# A helical minibinder against a ThiS family protein

A loop phenylalanine, met by two of the binder's helices, marks this site on a ThiS family protein from Planctomycetota. Around it lie nonpolar strand residues, charged side chains and accessible loop backbone. All structures and binding outcomes here are computed, not measured.

Target sequence: MHPSPARVNESTGDLQVLVFGPQAHSVGTDRLHIADVHVPITASSLLSKISDAYPDLAASIGLSRIAINHQFAAPEQLISLDDEIALVGLISGG

Starting binder, 83 residues: SPAERARLLVIQLVSLAEIIISAIEKAEAAGASAAKIDILRKQLRWFKGLLQQIYDDMEKANALPVLSPDERRKMEDIIALPN

Structure prediction before any mutation:
């Protein structure tokens, strides 16, 4: 009775999330690594995982948005392993 | 307001894009590797795409006047850069 581990495009993998400017400086890297993610995952769920994995970003997550393939994503938008992903925050100054 | 939040995000993205553009210019002048310059150009393409989306959304909402003429010009200049 175990359900199939994968449905259409379901899998587990690591996601890399580009980060820019002050957020990149805060964590000391321009790429965030989120391990063992079940995809597809929503943009809002990925924000939560980023906040958990990178405490230095937690205070700014509420003003941040996920972008997928060079466009901002709706909170419910699904992410797969082959997507390009970035975190974009509202932070004054460059 | 949604328009003012969009303006603040434009200002931030333009600022980051200008830093990246300056970094590309410095790397080119210093003869940096094609790989280093390509990383920077990939980052710039992210900001161009995001700015284009915000521009289109603000235009549809008649919100472009929230941007000062200088802010709008800088945004448009970045969007127009070649890939």
């Amino acid at each position: 009775m175990h359900p199939s581990p994968a449905r259409v495009n379901e899998s587990t993998g690591d996601l890399q999330v580009l980060v820019f400017g002050p957020q990149a400086h805060s964590v000391g890297t321009d790429r965030l690594h989120i391990a063992d993610v079940h995809v597809p995952i929503t943009a809002s769920s990925l924000l939560s995982k980023i906040s958990d994995a990178y405490p230095d970003l937690a205070a700014s997550i509420g003003l941040s948005r996920i972008a997928i393939n060079h466009q901002f994503a709706a909170p419910e938008q699904l992410i797969s392993l082959d997507d390009e992903i970035a975190l974009v925050g509202l932070i004054s100054g460059g | 307001s949604p328009a003012e939040r969009a303006r603040l995000l434009v200002i931030q993205l333009v600022s980051l894009a200008e830093i990246i553009i300056s970094a590309i210019e410095k790397a080119e002048a210093a003869g940096a590797s094609a790989a280093k310059i390509d990383i920077l150009r990939k980052q710039l393409r992210w900001f161009k795409g995001l700015l284009q989306q915000i521009y289109d959304d603000m235009e549809k909402a008649n919100a472009l006047p929230v941007l000062s003429p200088d802010e709008r010009r800088k945004m448009e200049d970045i969007i127009a850069l070649p890939n």

Binder helix 1 lies against that phenylalanine, Phe72, and target Leu90 and Ile91. Helix 2 spans target Phe20 and the loop from His70 to Phe72. Each variant is made from the working design, the best so far, and compared with it.

## The middle of helix 2 and its helix 1 neighbours

The first variant puts glutamine in place of Trp46 and tyrosine in place of Gly49. The tryptophan covers a broad target patch including Leu18, Phe20, His70 and Ala86, while the glycine grazes His70. Predicted affinity is far lower. No reliable pose emerges, perhaps because glutamine is too polar for the patch or tyrosine crowds the loop.

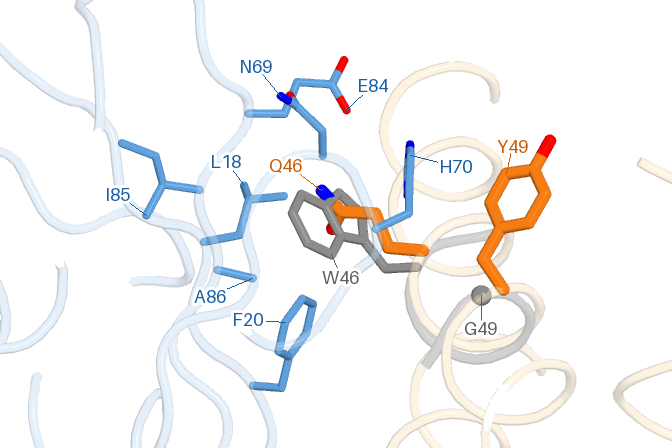
Glutamine in place of Trp46 and tyrosine in place of Gly49, with old side chains gray, new ones orange, and target residues including Phe20 and His70 blue. In every panel, a dashed line is a polar contact in that particular model; the description keeps to bonds found in a majority of the models.

Next come leucine in place of Phe47, which rests on target Phe20, and phenylalanine in place of Leu50, which meets target Gln71 and Phe72. This variant is expected to be a much weaker binder. Its placement is uncertain, and either lost aromatic contact or added bulk could be responsible.

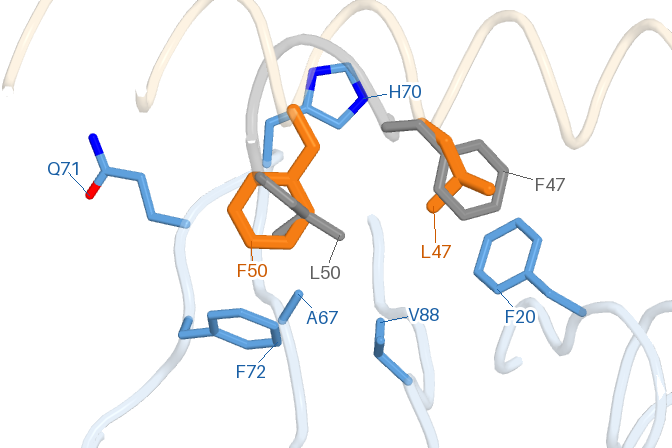
Leucine in place of Phe47 and phenylalanine in place of Leu50, near target Phe20 and Phe72.

Valine in place of Leu50 is paired with asparagine in place of Gln12, which touches target Leu90 and hydrogen-bonds to the Ile91 backbone. The pair is predicted to diminish binding sharply. Asn12 bonds to the target backbone at Gly89 and Ile91, but the pose shifts and Val50 meets target His70 instead of Gln71 and Phe72. Valine may lack the necessary reach.

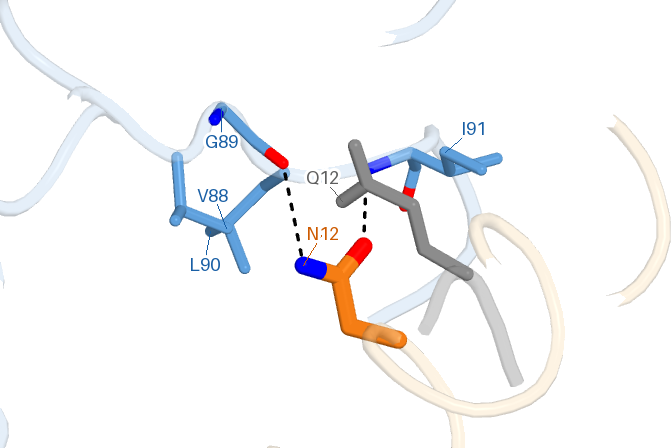
Asparagine in place of Gln12, beside target Gly89, Leu90 and Ile91.

Valine in place of Trp46 removes the large ring spanning target Leu18, Phe20, Ala67 to His70, and Glu84 to Ala86. Predicted affinity is higher, and this becomes the working design. Val46 touches just Phe20 and His70 on the target, while binder Leu50 gains target Ala67. A compact nonpolar side chain probably lets the helix settle better, despite covering less surface.

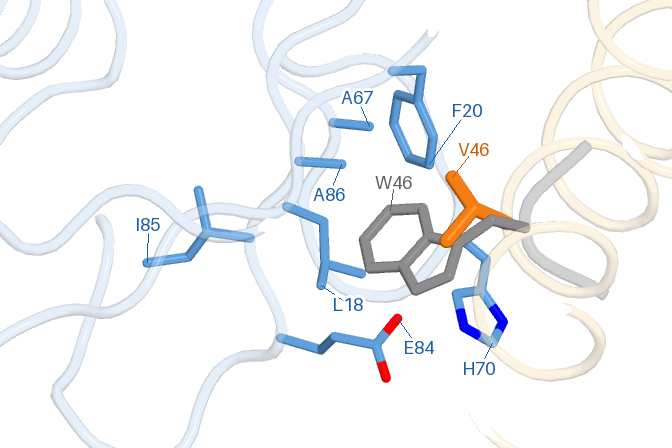
Valine in place of Trp46, facing target Phe20, Ala67 and His70.

## Around the target's Phe72 loop

On helix 1, alanine goes in place of Leu13, which leans on target Phe72, and proline in place of Leu16, which skims target Gly89. The result is far inferior by the score, with no dependable pose. Alanine offers little nonpolar surface and proline tends to disrupt helices, so either may contribute.

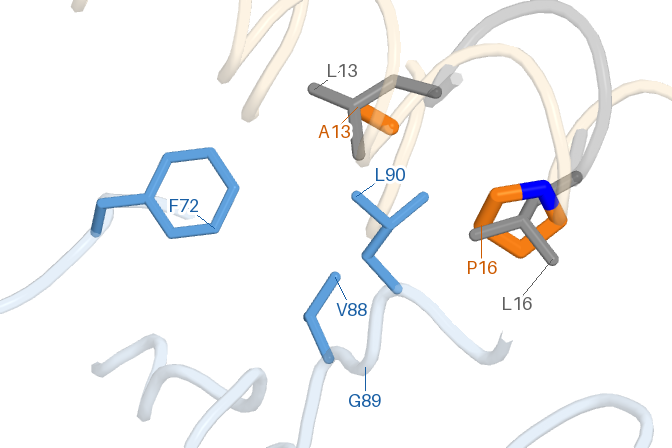
Alanine in place of Leu13 and proline in place of Leu16, near target Phe72 and Gly89.

Leucine in place of Gln53 changes a residue that lies against target Gln71 and hydrogen-bonds to the Phe72 backbone. Predicted affinity is much lower, and the binder cannot be placed with confidence. Leucine is similar in size but has no amide, which suggests that the hydrogen bond anchors this end of helix 2.

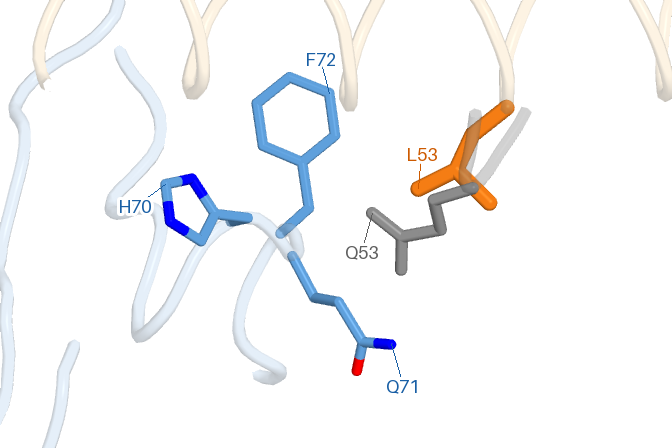
Leucine in place of Gln53, beside target Gln71 and Phe72.

Another variant has tyrosine in place of Phe47 and methionine in place of Gln53, altering contacts with target Phe20 and the Phe72 backbone respectively. A far weaker binder is expected, and its pose is unresolved. Methionine cannot reproduce the amide's bond, though the tyrosine hydroxyl may carry its own cost.

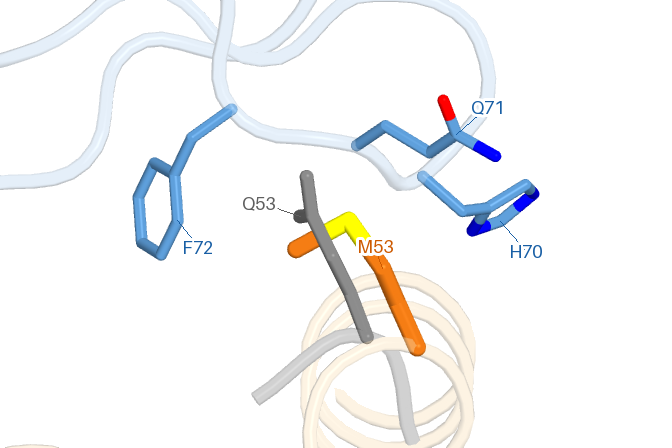
Methionine in place of Gln53, with target His70, Gln71 and Phe72.

Threonine in place of Leu50 accompanies serine in place of Gln53. Both old residues meet target Gln71 and Phe72, and the leucine also touches Ala67 and shares a backbone hydrogen bond with His70. These changes are predicted to diminish binding greatly. No convincing complex forms, plausibly because such short polar side chains cannot reach across the loop.

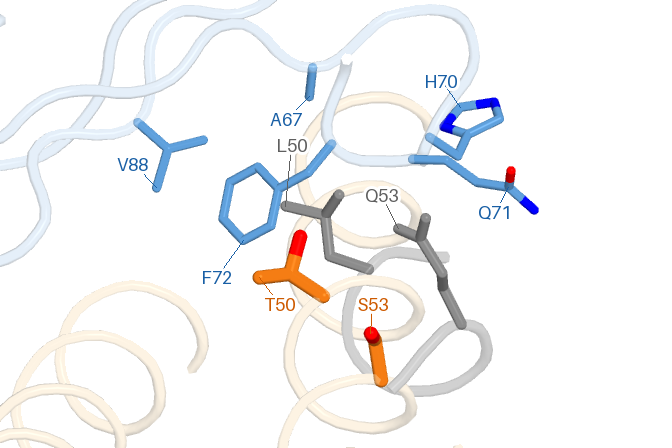
Threonine in place of Leu50 and serine in place of Gln53, by target Ala67 and His70 to Phe72.

Valine in place of Leu13 and aspartate in place of Leu16 revisit the contact with target Phe72 and the faint one with Gly89. Predicted affinity is lower. Val13 only brushes the target ring, and Asp16 remains marginal. Binder Leu50 trades target Ala67 for Val88, and binder Gln43 loses a hydrogen bond to target Asp30. Thinner cover on the ring or an unpartnered charge may explain the decline.

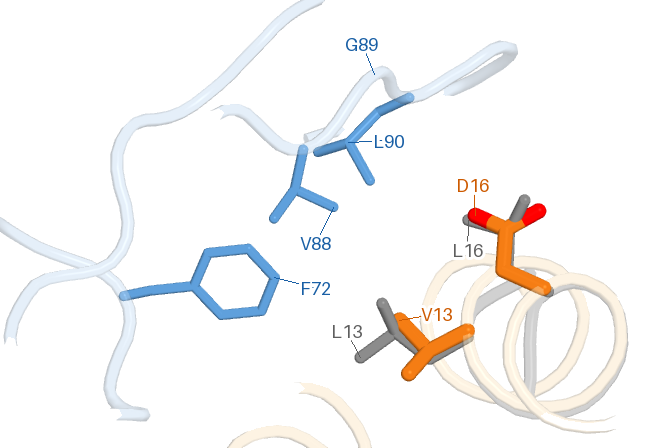
Valine in place of Leu13 and aspartate in place of Leu16, near target Phe72 and Gly89.

Phenylalanine goes in place of Leu9, which contacts target Phe72 and Leu90, and tyrosine in place of Arg45, which hardly reaches target His70. By the score, this is far inferior. Phe9 adds target Arg65 and Val88, while Tyr45 stays peripheral. However, binder Gln12 switches its bond from target Ile91 to Gly89, Val46 leaves target Phe20, and Leu50 loses its backbone bond to target His70. The added packing may come at the expense of the fit elsewhere.

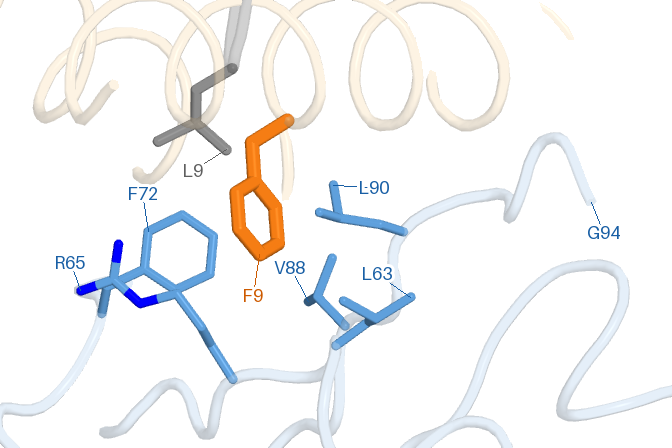
Phenylalanine in place of Leu9, among target Arg65, Phe72, Val88 and Leu90.

## Target Phe20 and the charged rim

Valine in place of Ile20 comes with tryptophan in place of Phe47. Both old residues touch target Phe20, the isoleucine only lightly. The variant is expected to be a weaker binder. Val20 has no consistent contact, and Trp47 reaches target Phe20 and Val88. Binder Gln43 again loses its bond to target Asp30, and Leu50 leaves target Ala67, so the larger ring may nudge helix 2.

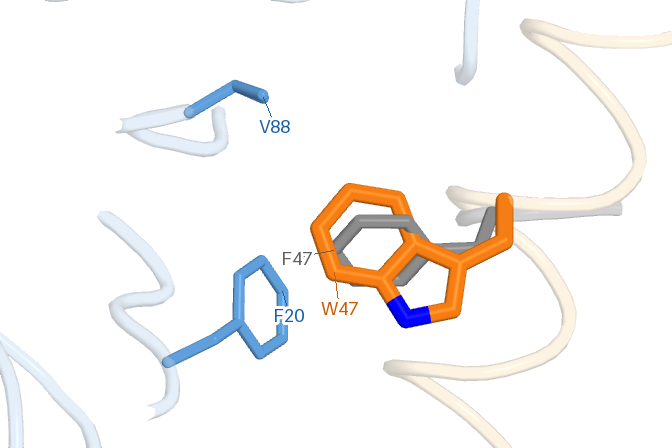
Tryptophan in place of Phe47, against target Phe20 and Val88.

Asparagine in place of Ile39 and glutamine in place of Lys42 alter residues that scarcely meet the target, the former at Asp30 and Arg31 and the latter at Glu84. The pair is predicted to boost binding and joins the working design. Asn39 hydrogen-bonds to target Asp30 and Arg31. Gln42 bonds to target Arg31 and Glu84 while resting on Leu18, and binder Val46 gains target Ala86. Amides both donate and accept hydrogen bonds, which likely suits this rim of mixed charge, though neither change is tested alone.

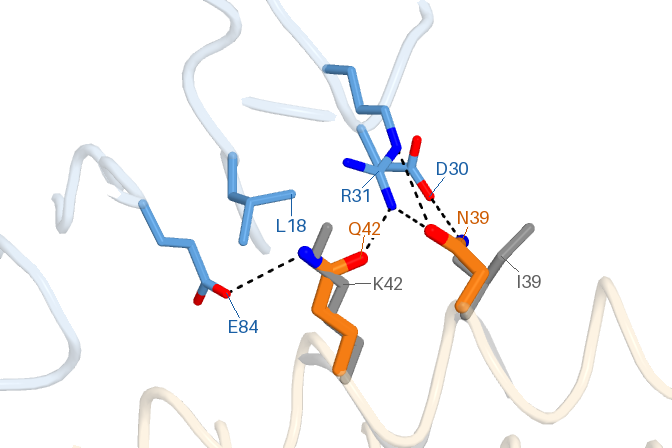
Asparagine in place of Ile39 and glutamine in place of Lys42, with target Leu18, Asp30, Arg31 and Glu84.

## Across the nonpolar centre

Tryptophan in place of Leu13 changes one of the side chains against target Phe72. Predicted affinity is far lower. The model finds no trustworthy pose, suggesting that the indole is too large for this space.

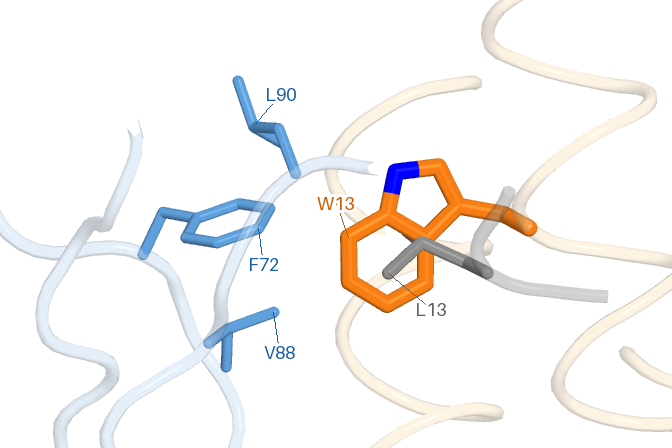
Tryptophan in place of Leu13, near target Phe72, Val88 and Leu90.

The next variant carries tryptophan in place of Gln42, the partner of target Arg31 and Glu84, and arginine in place of Leu50, which lies along target His70 to Phe72. It is greatly inferior by the score and has no settled pose. Lost rim bonds and a buried charge are both plausible causes.

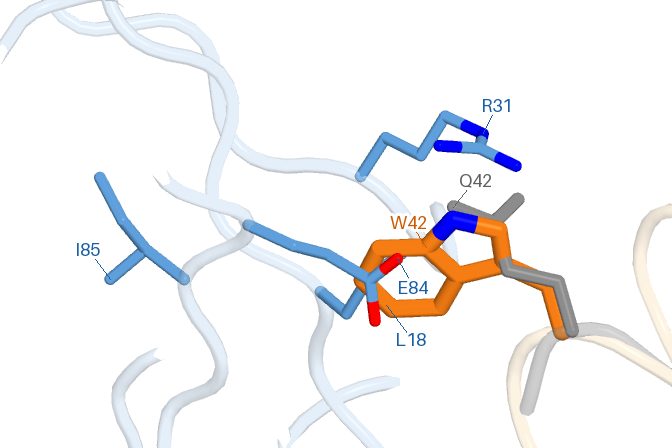
Tryptophan in place of Gln42, with the variant laid onto the earlier pose near target Leu18, Arg31 and Glu84.

Arginine in place of Val46 and leucine in place of Phe47 change neighbours that share target Phe20, with the valine also touching His70 and Ala86. A much weaker binder is expected. It adopts a different pose, where Leu47 still meets target Phe20 and Arg46 forms a salt bridge with target Asp30, close to the like charge of Arg31. The original, largely nonpolar patch probably accommodates arginine poorly.

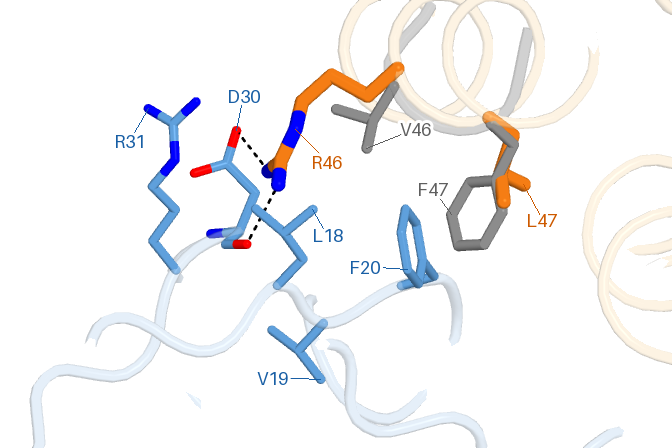
Arginine in place of Val46 and leucine in place of Phe47, with the old binder laid onto the new pose by target Phe20, Asp30 and Arg31.

Lysine in place of Leu13 and phenylalanine in place of Leu50 both alter contacts with target Phe72. Together they are predicted to diminish binding severely. No clear pose results, and either a charge beside the target ring or crowding of its loop could be the reason.

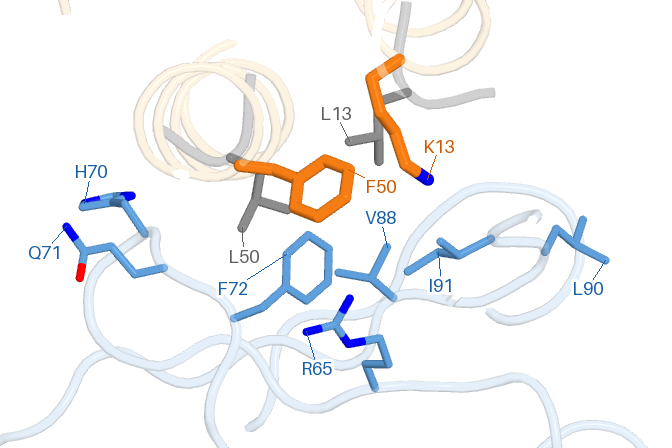
Lysine in place of Leu13 and phenylalanine in place of Leu50, around target Gln71, Phe72 and Val88.

Alanine goes in place of Val46, which sits on target Phe20, His70 and Ala86, and tyrosine in place of Leu50, on target Gln71 and Phe72. Predicted affinity is much lower. The pose shifts, with Ala46 keeping only target His70 and Tyr50 spreading over target Ala67, His70, Phe72 and Val88. Binder Leu9 loses target Phe72, and Gln12 loses target Ile91. Redistributing bulk along helix 2 may tilt helix 1 out of position.

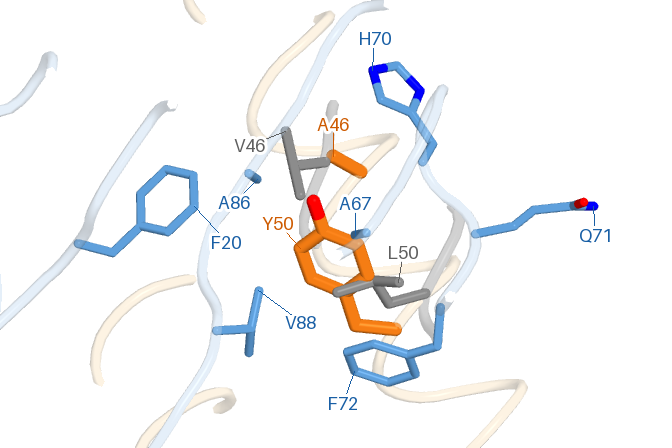
Alanine in place of Val46 and tyrosine in place of Leu50, near target Phe20, His70 and Phe72.

## The target backbone from Gly89 to Ile91

Aspartate goes in place of Gln12, which bonds to the target Ile91 backbone, and glutamine in place of Leu16, which lightly contacts target Gly21 and Gly89. This variant is expected to be a stronger binder and becomes the working design. Asp12 keeps the bond and lies against target Leu90 and Ile91, while Gln16 bonds to the target Gly89 backbone. Binder Phe47 and Leu50 both gain target Val88. Pairing more loop backbone with polar side chains likely helps, though the two changes cannot be separated.

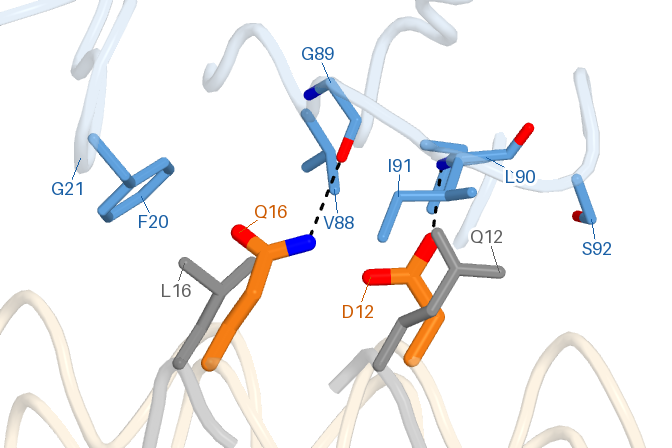
Aspartate in place of Gln12 and glutamine in place of Leu16, along target Gly89, Leu90 and Ile91.

## The whole interface

The best design overall carries Asp12, Gln16, Asn39, Gln42 and Val46. Its predicted affinity is far higher than that of the start, and its interface is modelled with confidence.

Final sequence: SPAERARLLVIDLVSQAEIIISAIEKAEAAGASAAKIDNLRQQLRVFKGLLQQIYDDMEKANALPVLSPDERRKMEDIIALPN

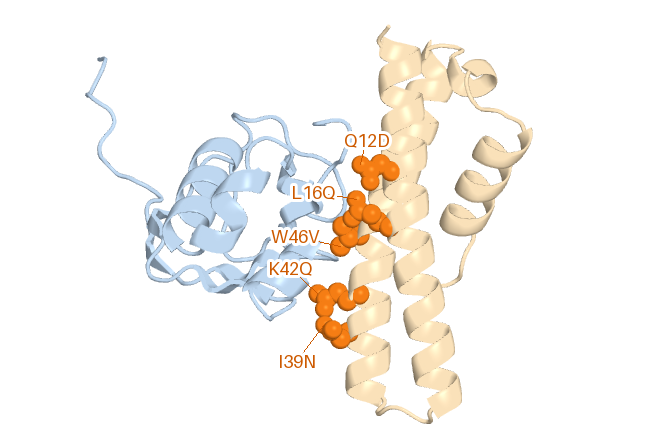
The final complex, with the target pale blue, the binder pale orange, and side chains that differ from the start as orange spheres.

At the centre, the predictions favor closely fitted nonpolar side chains: leucines at binder positions 9, 13 and 50 around target Phe72, and a compact valine at 46 with phenylalanine at 47 over target Phe20. At the edges they favor hydrogen bonding. Binder Asp12, Gln16 and Gln53 meet the target backbone at Ile91, Gly89 and Phe72, while amides at binder positions 39, 42 and 43 engage the target's charged rim of Asp30, Arg31 and Glu84.

Single changes argue against tryptophan at binder position 13 or 46 and against losing the amide at 53. Less directly, paired changes argue against charge at 13, 46 or 50, aromatic rings at 9 or 50, shorter side chains at 13 or 50, replacement of Phe47, and proline within helix 1. Extra contact at one position is not favored when it unseats the surrounding packing and hydrogen bonds.